Reshaping a minibinder against a Pithovirus kinase

The binder covered a mixed surface on a kinase from Pithoviruses: strands bearing aromatic and aliphatic side chains, a helix presenting an arginine, and loops where acidic and hydrophobic residues lay together. All structures and binding outcomes described here were computed, and none was measured experimentally.

Target sequence: MEFRGINPSAVRQYLGSCLTERIKGRKTTGYLKCKLDHDLVLYQNEIKAYSKLADLDVCPKLLHHEVVFDCKVSYKLLGSTLEEDKGEFTLYAYYIEVERYGVDLVEKFGKASSFSVYCMNKDRPFNKQELALCFPYPQHIQTQIIDLVEKMYKAGVCHKDLHSGNVLIKDEVVKIIDFEFCEFDSI

Starting binder, 66 residues in three helices: MTEIEKLLLRLMLIVSELKENGTSFESLSPVKRKRGMDAVREILSDSKSAAQRNFAAAARDFFENN

Modelled complex:
Amino acid sequence: MEFRGINPSAVRQYLGSCLTERIKGRKTTGYLKCKLDHDLVLYQNEIKAYSKLADLDVCPKLLHHEVVFDCKVSYKLLGSTLEEDKGEFTLYAYYIEVERYGVDLVEKFGKASSFSVYCMNKDRPFNKQELALCFPYPQHIQTQIIDLVEKMYKAGVCHKDLHSGNVLIKDEVVKIIDFEFCEFDSI
Amino acid sequence: MTEIEKLLLRLMLIVSELKENGTSFESLSPVKRKRGMDAVREILSDSKSAAQRNFAAAARDFFENN
């Protein structure tokens, strides 16, 4: 499937609709994270994180994942006749199905964390007190977040994108999601 | 695919998603903002195509004004 021109919004909307239509008839019980991406690095990172964190009670269960299709997209930059200003790339359409688990902390409490990805950098040890202060929630919630982050570090997983939109809560028990930007220990 | 083409495509996807969802660049998490700005800076620095640099500059202007 090829598109003429360089209108990226139109291409993305069309391929997003194709992805939605392709998965519409599938029996799913979980939350679906659907994406278009120019490679599979983020897809593979997320799957690897769920694998390393399985059975640690850190995250909801990974139920399924699939690269549904890929598509070659031709482009030409507007206002140019240069050969270097046109080309072809592949877009991947995929989804990850994860166990539904309550709501995120922003929705639950009506406020967001001040936590930055900086605190999750594997090159700098996290500070428990600093992490707790970034999450303006009751102490029992803060304690759980700290415990989950420690479990991730011990499993060799550095999240890199931890904030209250990526922490879910169900029946006062929290879990972490969205591992696409994770870095992993080599051992 | 070249490194500049990868960054151009990444930038295209970010801009398209923000426009479709009606969300601001400022509302993205720090890692997502860094991915976008790194793509802009590297294209402006390393691309020999004026059209590629113009696209990156337009994306930067969109990020700053959205």

The binder's first helix lay against target Pro8, Arg12, His38 and Phe89, its second against Asp161 and Phe181, and its third against Leu77. Each variant was made from the best design so far, the incumbent, and compared with it.

When Arg35Val was introduced, the predicted verdict for binding was severe impairment. In the second helix, the binder's arginine had rested against target Phe181, whereas the variant had no reliably modelled pose. Valine probably lacked the reach to cover that ring, and its branched side chain is less suited to a helix.

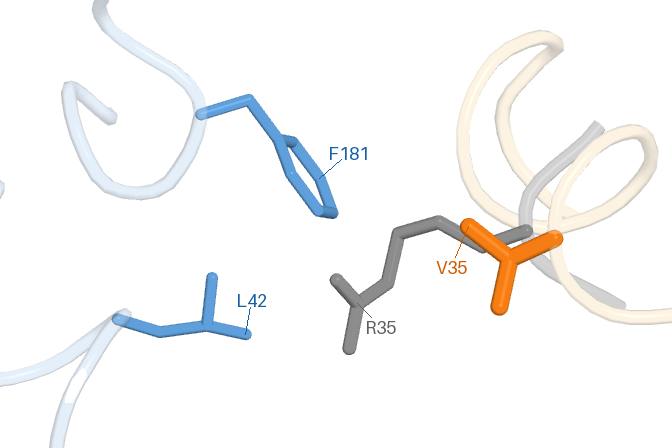
Arg35Val is shown near target Leu42 and Phe181, with the old side chain gray, the new one orange and target residues blue. In every panel, a dashed line is a polar contact in that particular model; the text follows the consensus of the predictions, so the two can differ.

Per the model, Glu20Pro probably lowered affinity sharply. Binder Glu20 had formed a salt bridge from the first helix to target Arg12, and the variant could not be placed with confidence. Proline removed both the charge and a backbone hydrogen-bond donor, so it may also have distorted the helix.

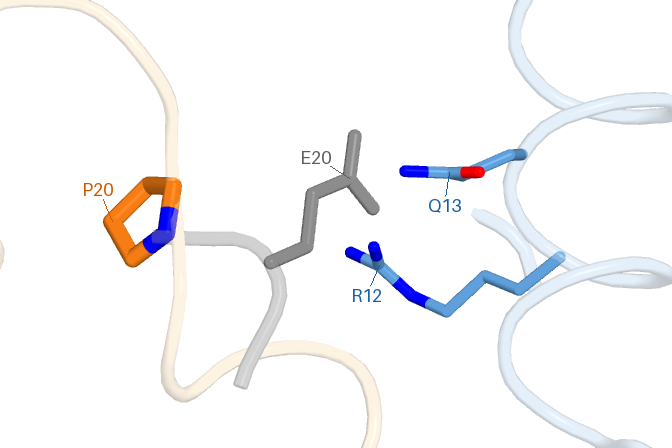
Glu20Pro is laid onto the earlier design's pose beside target Arg12 and Gln13.

Against the target, the Arg35Glu form was predicted to perform far worse than the incumbent. No dependable arrangement replaced the contact with target Phe181. An aromatic face can attract arginine's flat, positive tip, an interaction that a negative carboxylate presumably could not reproduce.

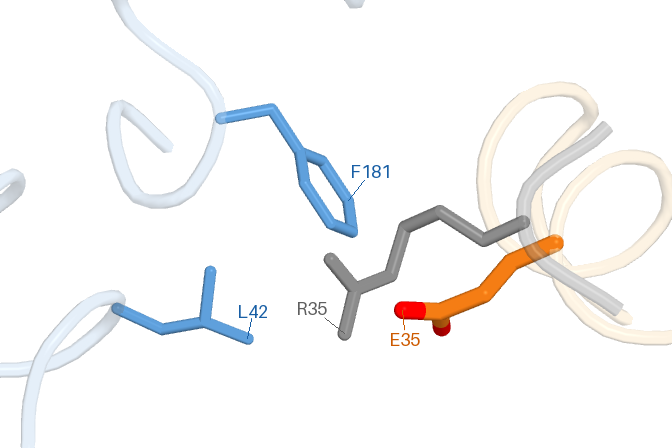
Arg35Glu is shown with target Leu42 and Phe181.

The computed reading of Pro30Val was a probable gain in affinity. At the start of the second helix, proline had made no lasting target contact, while valine settled against target Val117. Binder Leu9 also gained contact with target Tyr75, and binder Glu20 packed against target Arg12. The added hydrophobic contact plausibly helped, and this variant became the incumbent.

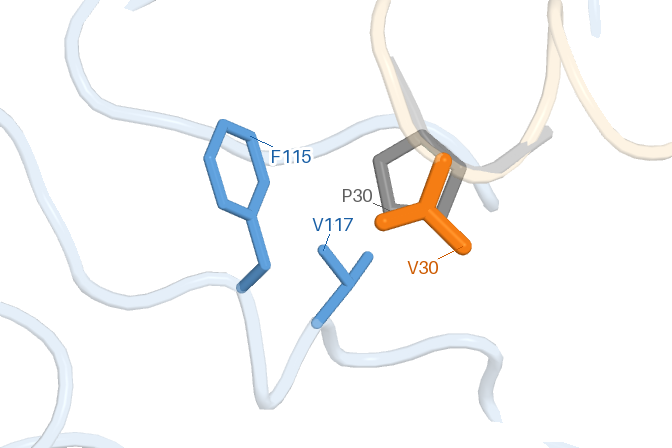
Pro30Val is shown with target Phe115 and Val117.

With Ser49Lys/Gln52Met, predicted affinity fell far below the incumbent's. Binder Ser49, in a loop, had hydrogen-bonded to target Asp85, while Gln52, in the third helix, had touched target Leu77 and bonded to the backbone of target Glu84. The variant's placement was uncertain. Losing those hydrogen bonds may have mattered, but this pair alone could not show which change was responsible.

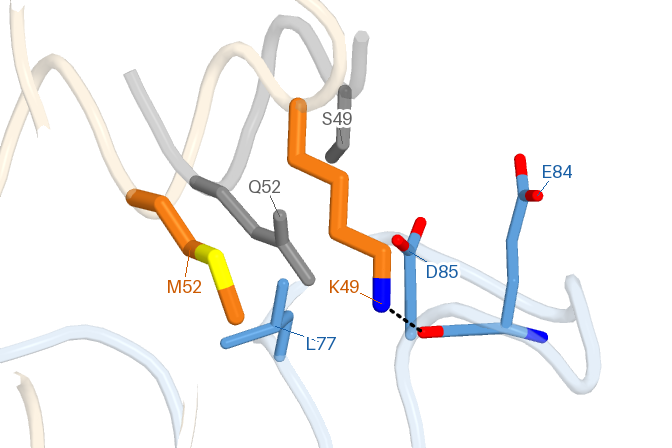
Ser49Lys/Gln52Met is shown with target Leu77, Glu84 and Asp85.

Leu9Ala outperformed the incumbent in the predictions and was carried forward. In the first helix, leucine had touched target His38, Tyr75 and Phe89, and alanine kept only His38 and Phe89. Binder Glu20 also stopped packing against target Arg12. Lost contacts did not readily explain a gain, though a smaller side chain may have fitted more comfortably among the rings.

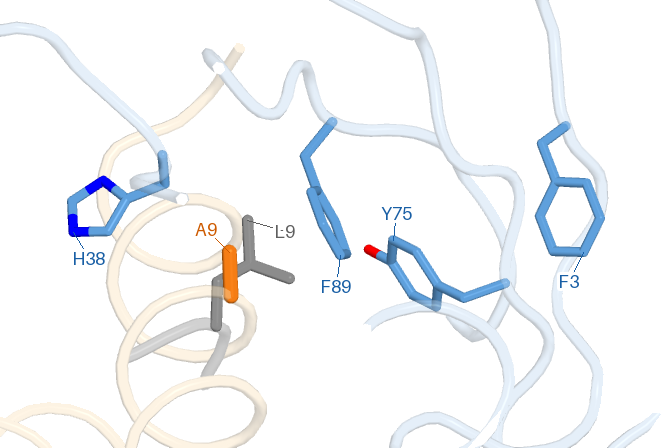
Leu9Ala is shown with target Phe3, His38, Tyr75 and Phe89.

Once Glu17Leu was introduced, the computed verdict was a large loss of binding. This first-helix glutamate had both lain against target Arg12 and formed a salt bridge with it. Leucine gave no trustworthy pose, suggesting that hydrophobic bulk could not replace the charge pairing.

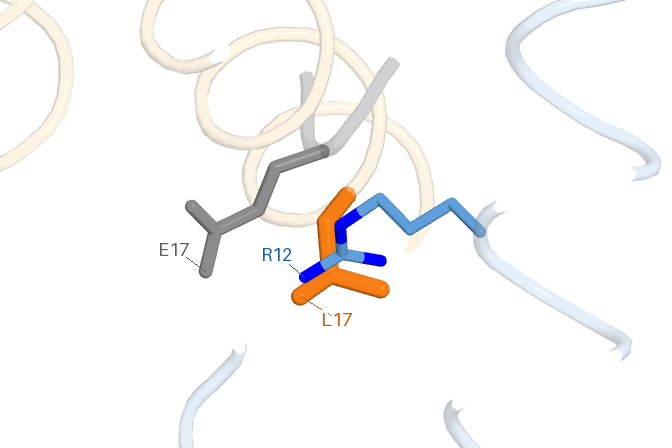
Glu17Leu is laid onto the earlier design's pose beside target Arg12.

According to the model, Glu3Arg/Glu17Asp probably boosted affinity, and both changes were kept. Binder position 3, in the first helix, had no persistent target contact before or after. Asp17 preserved the salt bridge to target Arg12 without glutamate's packing, while binder Glu20 exchanged its salt bridge with that arginine for packing. The shorter acid may have suited the geometry, although neither change was tested alone.

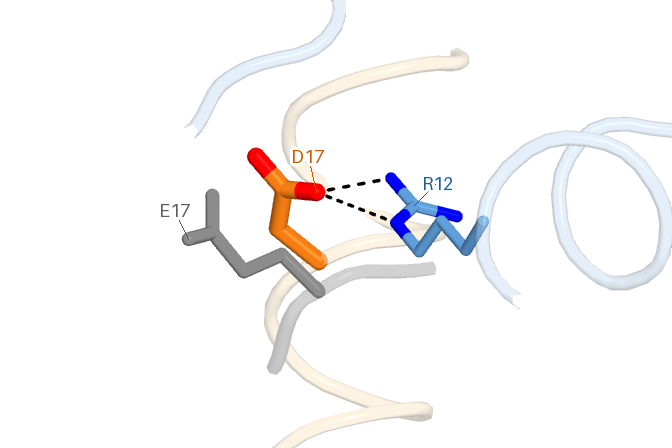
Glu17Asp is shown with target Arg12.

The Asp17Glu/Glu64Leu form was predicted to perform worse than the incumbent. The restored glutamate lost the salt bridge and only grazed target Arg12 and Leu36, while position 64, in the third helix, stayed clear of sustained contact. Binder Glu20 regained its bridge and Val15 reached target Met1, but binder Lys6 and Met12 lost target His38 and Met1, respectively. Position 17 seemed the likelier cause, without being isolated.

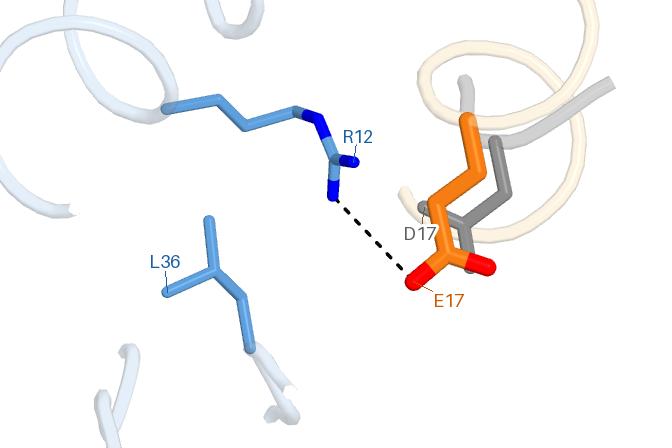
Asp17Glu is shown with target Arg12 and Leu36.

The computed reading of Gln52Tyr was probably no real difference, so the incumbent stayed. Tyrosine kept the contact with target Leu77, added Tyr75 and Asp85, and hydrogen-bonded to Tyr75. Binder Glu5 and Lys6 gained interactions too, while Met12 and Glu20 lost packing. A busier interface did not translate into stronger predicted binding.

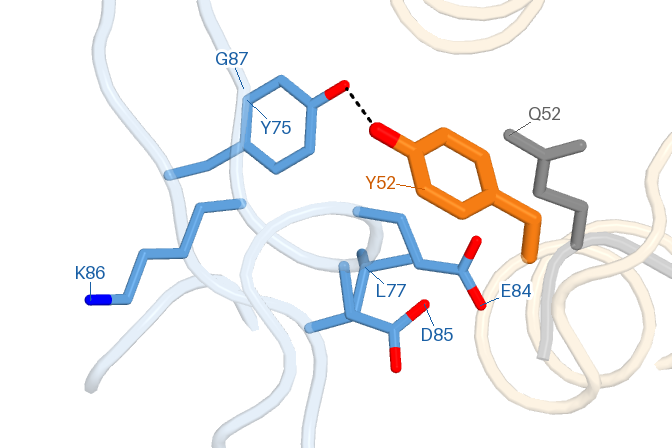
Gln52Tyr is shown with target residues including Tyr75, Leu77 and Asp85.

With Asp17His, modelled affinity was lowered relative to the incumbent. Histidine merely brushed target Arg12, where aspartate had formed a salt bridge, and binder Lys6 lost target His38. Binder Glu20 took up a bridge to the arginine, but apparently could not compensate for a largely neutral residue at position 17.

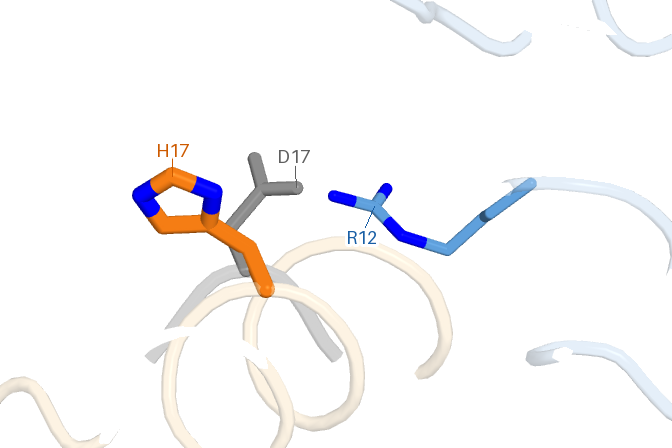
Asp17His is shown with target Arg12.

Gln52Met roughly matched the incumbent in the predictions and was not adopted. Methionine lay against target Leu77 as glutamine had, and binder Leu8 gained contact with target Tyr75. This tolerance suggested that Ser49Lys had caused the earlier pair's decline, although the surrounding design had since changed.

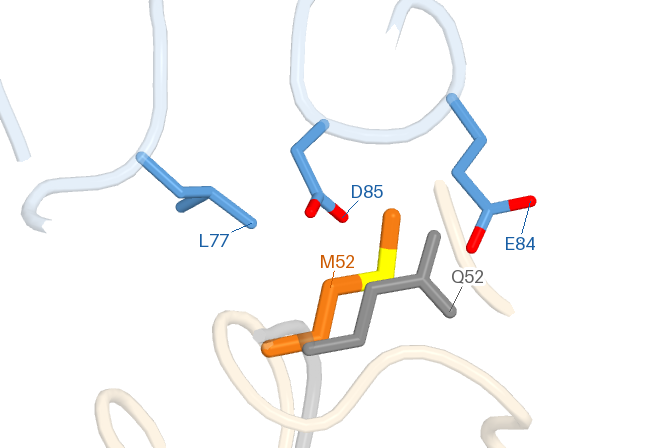
Gln52Met is shown with target Leu77, Glu84 and Asp85.

When Ser29Tyr/Ala51Arg was introduced, binding was predicted to be severely impaired. Binder Ser29 had hydrogen-bonded from a loop to target Asp161, and Ala51, in the third helix, had nestled against target Leu77 and Asp85. No convincing complex emerged afterward. Both changes replaced small residues with large ones, so either could have crowded the interface.

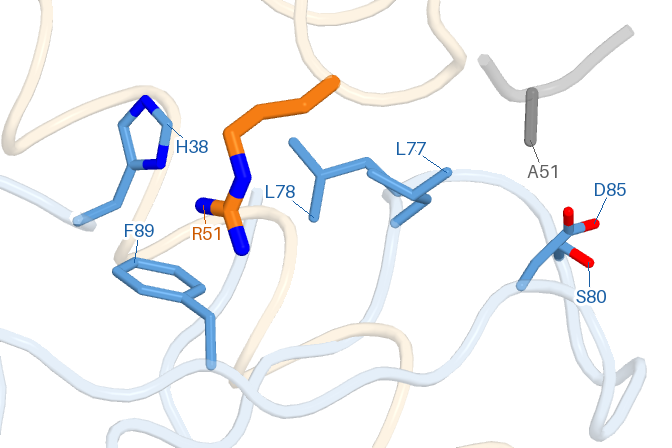
Ala51Arg is laid onto the earlier design's pose near target Leu77, Leu78, Ser80 and Asp85.

Per the model, Glu5Leu/Asp17Glu probably lowered affinity greatly. In the first helix, Leu5 packed against target Tyr75, which glutamate had scarcely reached, but Glu17 again traded the salt bridge for a glancing contact with target Arg12. Binder Met1 and Gln52 gained contacts, while Met12 lost target Met1. The longer acid was again a suspect, though the leucine may have contributed.

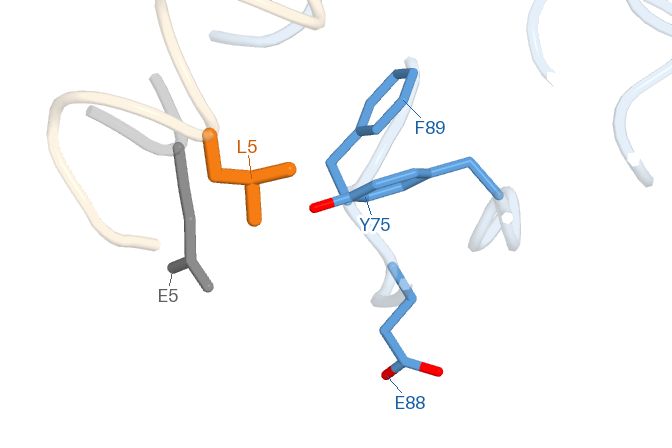
Glu5Leu is shown with target Tyr75, Glu88 and Phe89.

Against the target, the Arg35Lys form was computed to perform far worse than the incumbent. Lysine retained the positive charge and still touched target Phe181. Elsewhere, binder Leu8, Ser16 and Glu20 gained interactions, but Lys6 lost target His38, and Met12 and Phe55 lost target Met1. Taken with valine and glutamate, this suggested that the position needed arginine's broad guanidinium group, beyond charge alone.

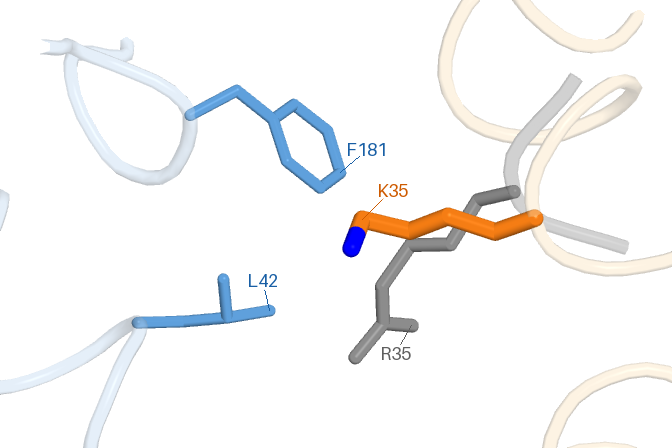
Arg35Lys is shown with target Leu42 and Phe181.

The model's reading of Lys32Phe/Ala51Val was probably a large loss in affinity. Binder Lys32 had leaned on target Phe181 from the second helix, and Ala51 on target Leu77 and Asp85. The variant had no well-defined placement. Added bulk at either site, or the lost charge, could have been responsible.

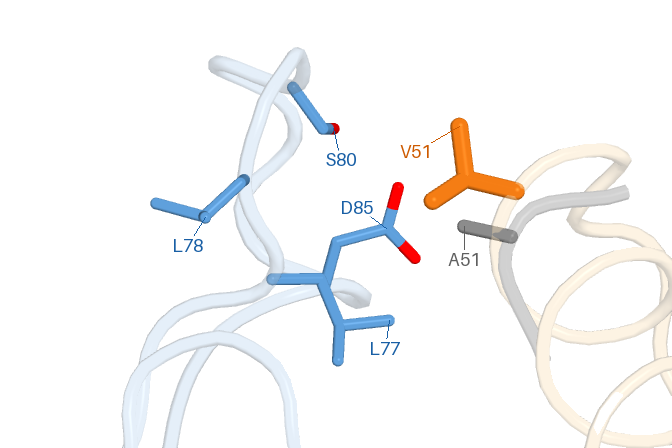
Ala51Val is shown with target Leu77, Leu78, Ser80 and Asp85.

The best design overall carried Glu3Arg/Leu9Ala/Glu17Asp/Pro30Val. It had a confidently modelled interface and was predicted to bind far better than the starting design.

Final sequence: MTRIEKLLARLMLIVSDLKENGTSFESLSVVKRKRGMDAVREILSDSKSAAQRNFAAAARDFFENN

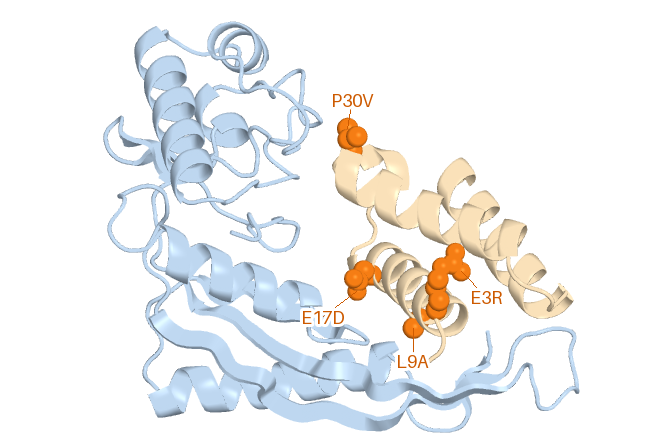
The whole final complex is shown with the target pale blue, the binder pale orange and side chains that differ from the start as orange spheres.

For this target, the predictions favored a first helix with a small alanine at position 9 against target His38 and Phe89, accompanied by hydrophobic Met12 and Leu13, which were never varied. They favored acids around target Arg12, with aspartate at binder position 17 and glutamate at 20. In the second helix, they favored valine at 30 and, strongly, arginine at 35 against target Phe181.

Less certainly, because the evidence came from paired changes, they favored hydrogen-bonding serines at binder positions 29 and 49 facing target Asp161 and Asp85, lysine at 32, and a small residue at 51. Position 52 accepted glutamine, methionine or tyrosine against target Leu77. The predictions argued against replacing binder Arg35, removing the acid at 17, putting proline at 20, or enlarging the small residues that met the target's loops.